# Shaping a minibinder for an SCP2 domain

Our target was an SCP2 domain-containing protein from Triparma laevis, and the sequence here may be just one domain of it. The site combined a largely hydrophobic helical surface with a neighbouring strand and loop, whose backbone was available for hydrogen bonds.

Target sequence: MAQQLTTEEIFQHIEETVKSTPGLKKKFPGILVLKVSDSESSLTIDVPKLTTSRTPHPKPNLTITLSSSILLKIFNGTLKPQAAFMKKLIKIEGRLGLAMKFQGIVGEVRKRLKSRL

Starting minibinder, 78 residues: LSRRFRRAAERGEEDFLNITLAYHAVRSGKVTYERSDVPELERKAEGYRRFLRLIGREEANEEFLREFARFLERLRAQ

Structure prediction before any mutation:
């Protein structure tokens, strides 16, 4: 099932969601960098421009660092981002207002995943 | 449970998670806040208090709510 998605597949779903969901600009008005610690990969999510990049942005508004296993749990819905932070499973740097809005990105990606099944 | 109660419970949980995230993230020293974040956090704390009142748990959680109010006062002073 979708629960065994790879980091690359999750990144591709995020990229597709960002490009196709203009309403995301209101949910997360900023630049997010996801850093996947155990694969040393990253994804820049520039929501104001509705673009993504595999090159880390030099001045993101929010950076979230997590393992590939925690990334999967967040995006398959078995772990809420706020709970992951409380359990010290993710590191957060940057703007508080955006940190509280990260769930909005997760929700849109998951909504798109459900609609394709 | 009714649809109205389920929505209230989900909102209360979300408010709780967001205010606890804010408390710990700001204290980490790696997350910054803006002036506009304080009123937003106040609204979330009040939303959580309202949910606690609805389920009869406000008194049992008053110490947490007071600690969070003190935290917000510290943010305002900066």
């Amino acid at each position: 099932m979708a629960q065994q998605l790879t980091t690359e597949e999750i990144f591709q779903h995020i990229e597709e969601t960002v490009k196709s969901t203009p309403g995301l600009k209101k949910k997360f008005p900023g630049i997010l960098v996801l850093k996947v610690s155990d694969s040393e990969s990253s994804l820049t999510i520039d929501v104001p421009k509705l673009t993504t990049s595999r090159t880390p942005h030099p001045k993101p508004n929010l950076t979230i660092t997590l393992s590939s296993s925690i990334l999967l749990k967040i995006f398959n819905g078995t772990l809420k981002p706020q709970a992951a932070f409380m359990k010290k499973l993710i590191k957060i740097e940057g703007r508080l207002g955006l940190a509280m809005k990260f769930q909005g990105i997760v929700g849109e990606v998951r909504k798109r995943l459900k609609s394709r099944l | 449970l009714s649809r109205r109660f389920r929505r209230a419970a989900e909102r209360g949980e979300e408010d709780f998670l967001n205010i606890t995230l804010a408390y710990h993230a700001v204290r980490s020293g790696k997350v910054t806040y803006e002036r506009s974040d304080v009123p937003e956090l106040e609204r979330k704390a009040e939303g959580y208090r309202r949910f606690l009142r609805l389920i009869g748990r406000e008194e049992a959680n008053e110490e947490f709510l007071r600690e969070f109010a003190r935290f917000l006062e510290r943010l305002r002073a900066q």

Every structure and binding outcome here came from a prediction model, and none was measured.

The binder's first helix lay across target Q82, F85, M86, L96 and M100. The following loop ran along target residues 92 to 96, and the second helix reached target M100. Each candidate was made from the best design so far, which we will call the template, and compared with it.

## The first helix and its neighbours

We began with V to I at position 26, at the end of the first helix, and by the model this candidate was more likely to bind. Both side chains rested against target L96, and binder D37 now touched that leucine too. Isoleucine kept valine's branching and added a carbon, which probably filled the space better. This became the template.

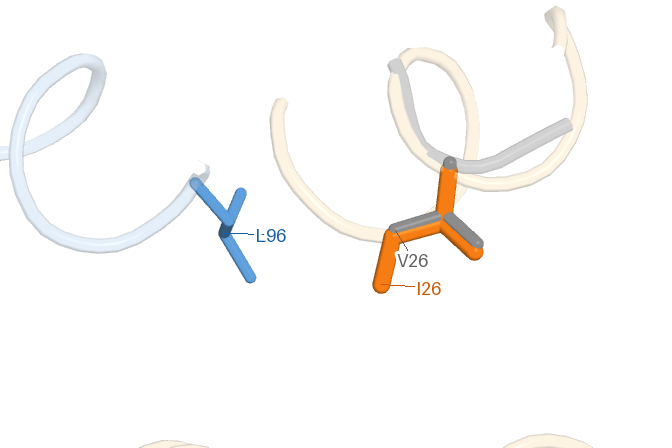
V to I at position 26 beside target L96, with the old side chain gray, the new one orange and the target blue. In every panel, a dashed line is a polar contact in that particular model; the description keeps to bonds found in a majority of the models.

Next came L to F at position 17 with I to M at position 26, a pair predicted to be far less likely to bind. The new residues kept their respective target partners, Q82 and L96. However, Q82 lost its hydrogen bond from binder N18 and its contact with binder L21. The ring may have crowded that area, although the methionine could share the blame.

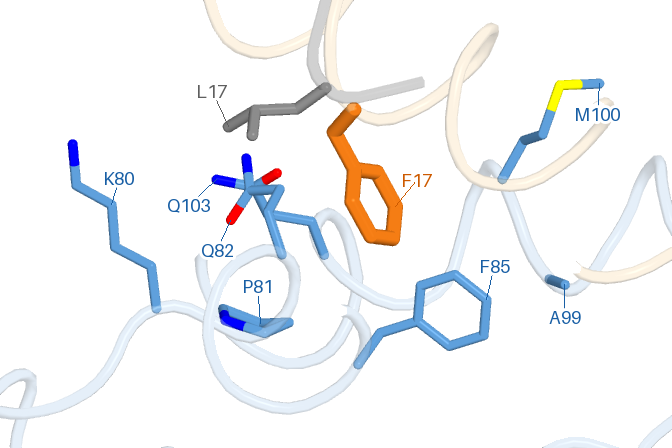
L to F at position 17, with target residues including Q82, F85 and M100.

With E to F at position 14, the model judged binding far less likely. This first-helix glutamate had no consistent partner, whereas phenylalanine reached target Q103. Binder E34 also settled against target R95, but binder L21 again left target Q82. The added contacts seemed to come at the expense of the central fit.

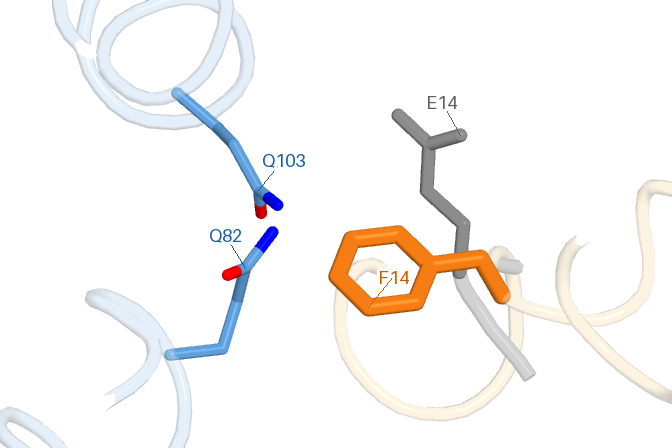
E to F at position 14, with target Q82 and Q103.

Combining E to Q at position 13 with L to I at position 17 lowered the predicted likelihood of binding. The glutamate's faint contact with target K80 disappeared along with its charge. Isoleucine still met target Q82, while binder K44 came off target M100. Either the lost attraction or the differently branched side chain might have been responsible.

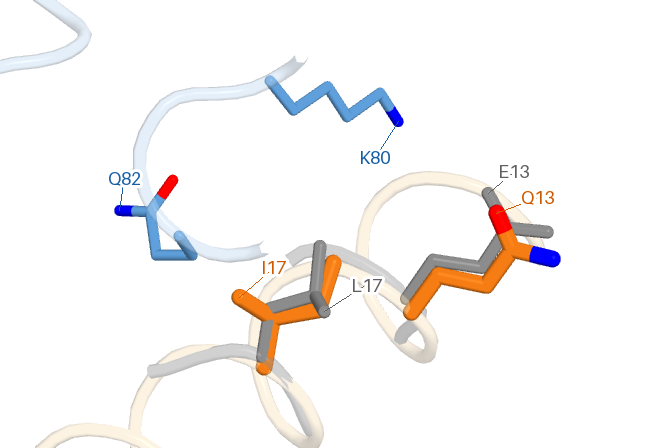
L to I at position 17 and E to Q at position 13, with target K80 and Q82.

The substitution I to A at position 26 left the design far less likely to bind, according to the model. Alanine fell short of target L96, binder D37 lost that contact too, and binder L21 parted from target A99 and M100. A new salt bridge from binder E40 to target K101 did not compensate. The isoleucine apparently helped seat its neighbours.

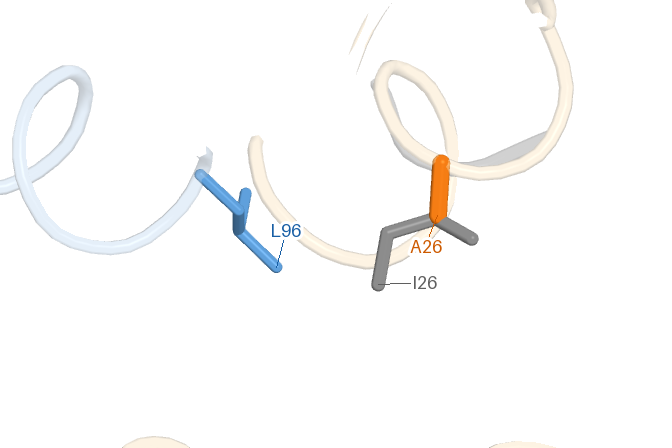
I to A at position 26, beside target L96.

We then had E to S at position 34, in the loop, with K to N at position 44, in the second helix. The model found this candidate less likely to bind. Serine gave up a marginal contact with target R95, and asparagine only grazed target M100, where lysine had rested. Lysine's long hydrocarbon stem may have suited methionine, though the two effects were not separated.

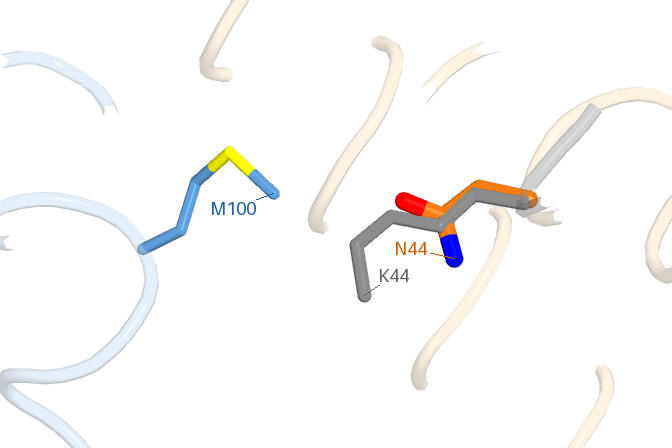
K to N at position 44, beside target M100.

Pairing E to M at position 13 with I to A at position 26 made binding far less likely in the prediction. The old residues had brushed target K80 and leaned on target L96, respectively, but the model could not place this candidate reliably, so there were no new contacts to read. The alanine had already been costly alone, making it the natural suspect.

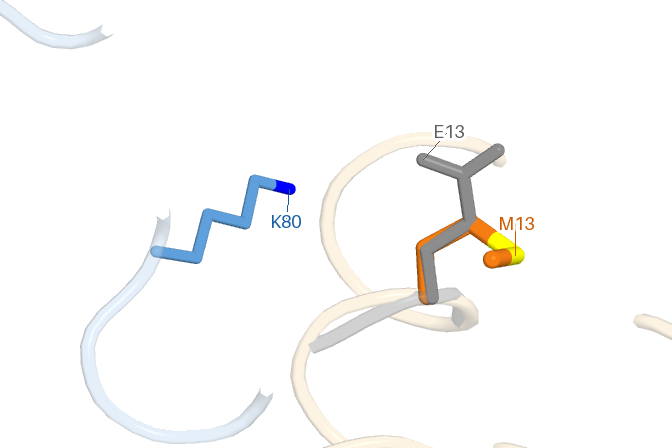
E to M at position 13 near target K80, with the candidate overlaid on the template's pose.

## The F85 and M86 patch and the adjoining loop

The next candidate carried T to Q at position 20 and H to Y at position 24, and was computed to be more likely to bind. These first-helix positions kept their partners: target M86 for position 20, and target F85 and M86 for position 24. A longer side chain and a larger ring may have covered this hydrophobic patch better, but neither could be credited alone. Both joined I26 in the template.

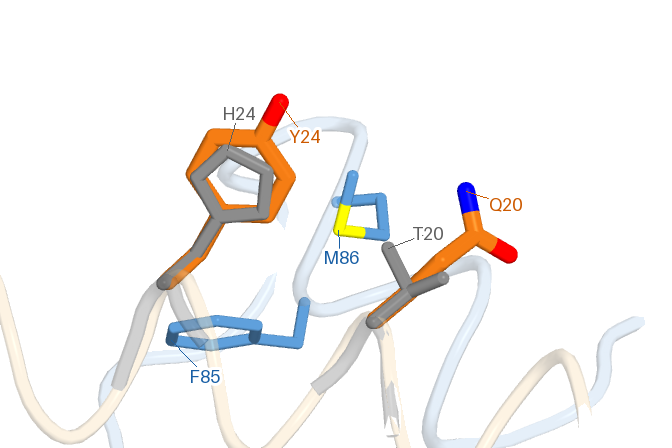
H to Y at position 24 and T to Q at position 20, with target F85 and M86.

For T to S at position 32 with D to M at position 37, the predicted chance of binding fell. Serine preserved the loop's backbone hydrogen bonds with target G94 and L96, but lacked threonine's side-chain bond to the G94 backbone. In the second helix, methionine touched target G97 as well as L96, and binder E14 gained a hydrogen bond to target Q82. One possibility was that threonine's methyl group had helped orient its hydroxyl.

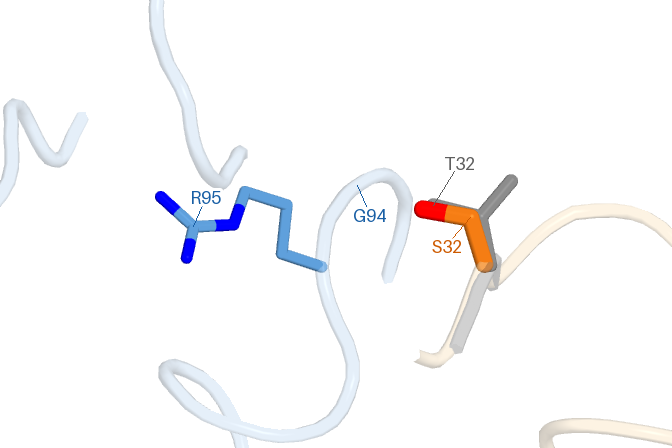
T to S at position 32, with target G94 and R95.

After E to W at position 14 and K to R at position 30, the design was far less likely to bind, by the model. In the template, E14 had been hydrogen bonded to target Q103, while K30 lay against target E93 and paired its backbone with target G94. The candidate had no trustworthy placement. Tryptophan's bulk was a plausible cause, echoing the earlier phenylalanine, but arginine could not be cleared.

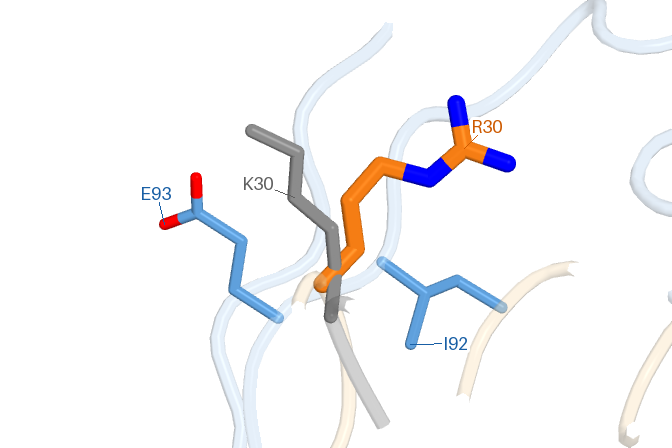
K to R at position 30, with target I92 and E93.

## Around M100 and Q82

On its own, K to D at position 44 gave a candidate the model considered less likely to bind. Aspartate scarcely reached target M100, the lysine's partner. Binder L21 also lost target A99, and binder T32 lost its side-chain hydrogen bond to target G94. Like asparagine, this short polar residue seemed a poor replacement for lysine, and the reversed charge may have mattered too.

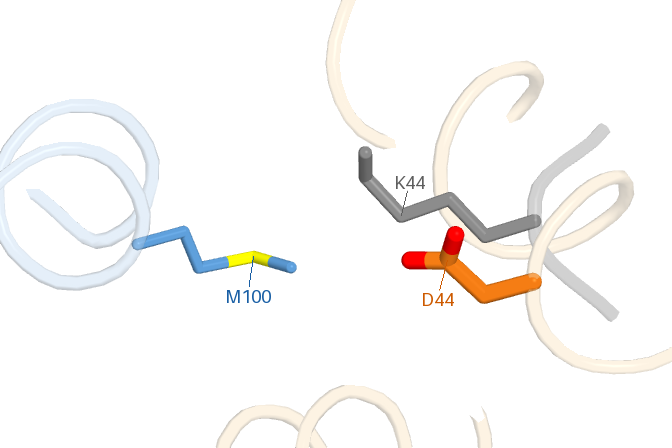
K to D at position 44, beside target M100.

Then came A to L at position 25 with K to R at position 30, which reduced the modelled likelihood of binding. Alanine had touched target F85, and leucine added target I92 and L96. Arginine kept lysine's contacts and added target K91, while binder A22 gained target M100. Yet binder L17, Q20 and L21 lost target Q82, M86 and A99, respectively. The extra bulk perhaps lifted part of the first helix away.

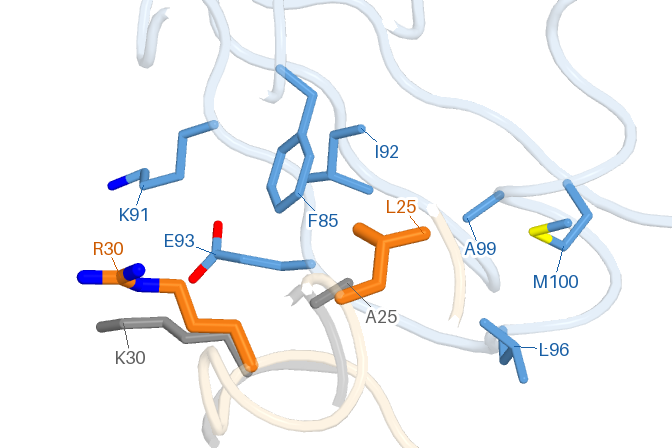
K to R at position 30 and A to L at position 25, with target residues including F85, K91, E93 and L96.

A candidate with E to D at position 13 and K to F at position 44 was predicted to be less likely to bind. Aspartate turned a glancing contact with target K80 into a salt bridge, and phenylalanine took lysine's place against target M100. Both looked chemically reasonable. Binder N18 did lose its contact with M100, but otherwise the contacts offered little explanation.

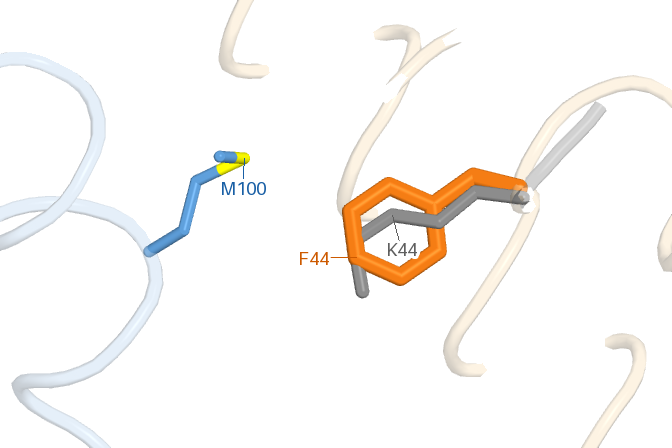
K to F at position 44, beside target M100.

When E to D at position 13 came with L to F at position 17, the model made binding far less likely. Aspartate only skimmed target K80, as glutamate had, and phenylalanine spread from target Q82 onto P81. Binder Q20 lost target M86, while Q82 again lost its hydrogen bond from binder N18 and its contact with binder L21. Seeing those Q82 losses in both F17 candidates pointed towards the ring.

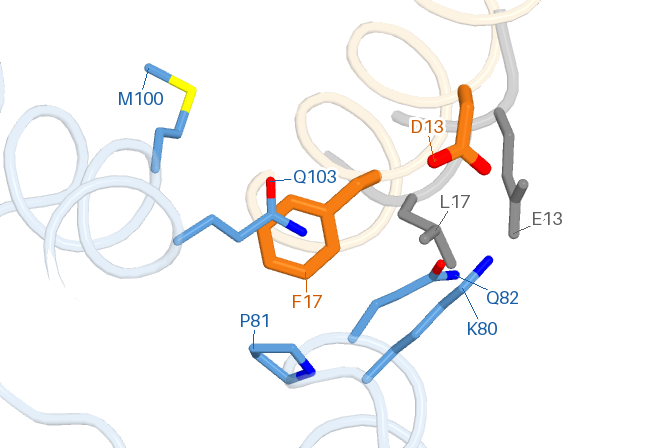
L to F at position 17 and E to D at position 13, with target residues including K80, P81 and Q82.

## The outskirts and the centre of the site

With G to A at position 12 and P to D at position 39, the design became more likely to bind, by the model. Neither position touched the target consistently, before or after. Binder E14 gained a hydrogen bond to target Q82, while binder V31 left target I92, binder D37 left target L96, and binder T32 lost its side-chain bond to target G94.

Those shifts did not explain the result. Glycine and proline often destabilize helices, so replacing them in the first and second helices may have steadied the fold. Both substitutions went into the template.

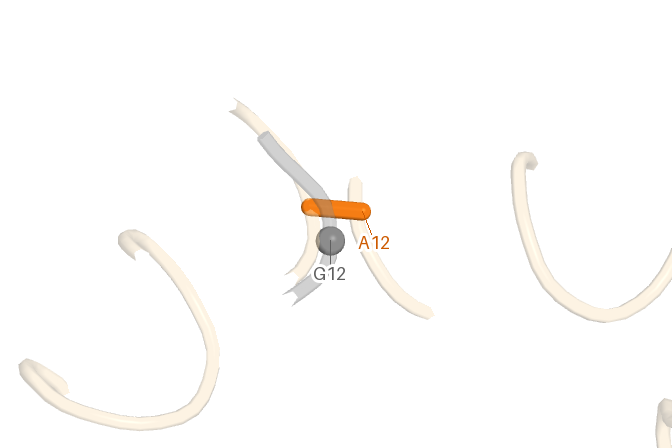
G to A at position 12, with no target residue near enough to be drawn.

Changing Y to F at position 24 left the design about as likely to bind in the model's estimate. In this template, tyrosine had only light contact with target F85 and M86, while phenylalanine sat against M86. The hydroxyl therefore appeared to matter little, and the template kept its tyrosine.

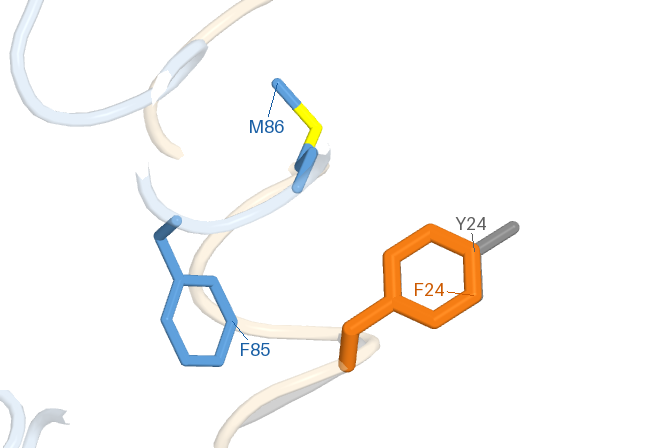
Y to F at position 24, with target F85 and M86.

The combination of L to Y at position 21 and Y to L at position 33 was computed to be less likely to bind. At 21, tyrosine kept target Q82 and F85, added I92, A99 and M100, and hydrogen bonded to the A99 backbone. At 33, leucine still met target L96. The new ring may have strained the fit, or the loop may have missed its old one; the contacts did not settle it.

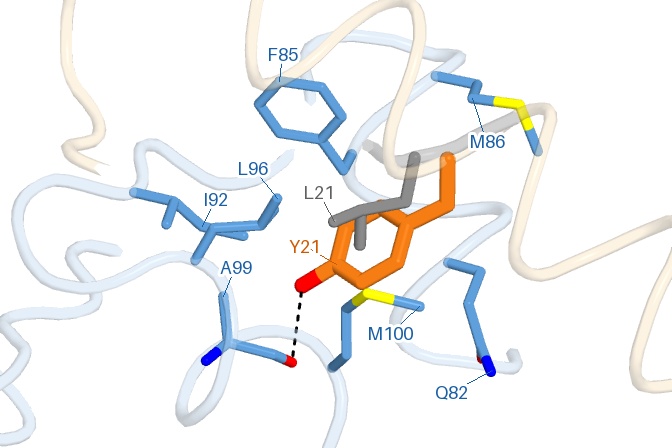
L to Y at position 21, with target residues including Q82, F85, I92, A99 and M100.

## The whole interface

The best design carried G to A at position 12, T to Q at position 20, H to Y at position 24, V to I at position 26 and P to D at position 39. By the model, it was far more likely to bind than the starting design, and its interface was predicted with confidence.

Final sequence: LSRRFRRAAERAEEDFLNIQLAYYAIRSGKVTYERSDVDELERKAEGYRRFLRLIGREEANEEFLREFARFLERLRAQ

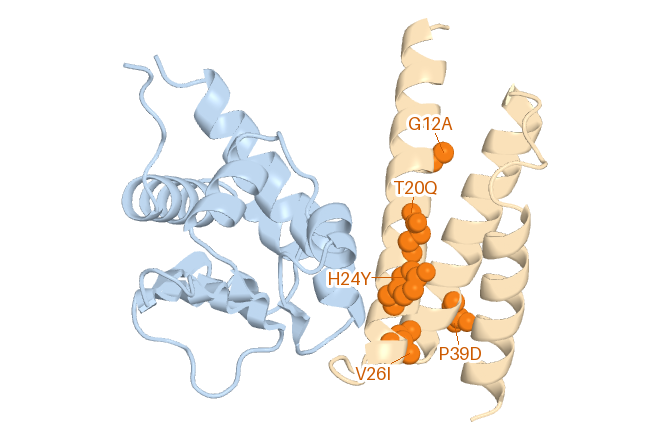
The final complex, with the target pale blue, the binder pale orange and side chains that differ from the start as orange spheres.

So what did this target want? The predictions favored hydrophobic cover for target L96 from binder A22, I26, V31 and Y33, with isoleucine preferred to valine or alanine at 26. The binder loop supplied backbone hydrogen bonds from K30 to target G94, and from T32 to target G94 and L96.

Along the first helix, they favored leucines at 17 and 21, polar E14 and N18 bonding to target Q82, and a small alanine at 25 against target F85. Near target M86, they favored glutamine at 20 together with tyrosine or phenylalanine at 24. Binder N18 and L41 covered target M100, and no candidate replacing lysine at 44 did as well as its template.

The predictions argued against aromatic bulk at 14 and probably 17, and against shortening 26 or 44. Extra contacts often came with the loss of existing ones, whereas replacing a helical glycine and proline together, away from the interface, improved the predicted chance of binding.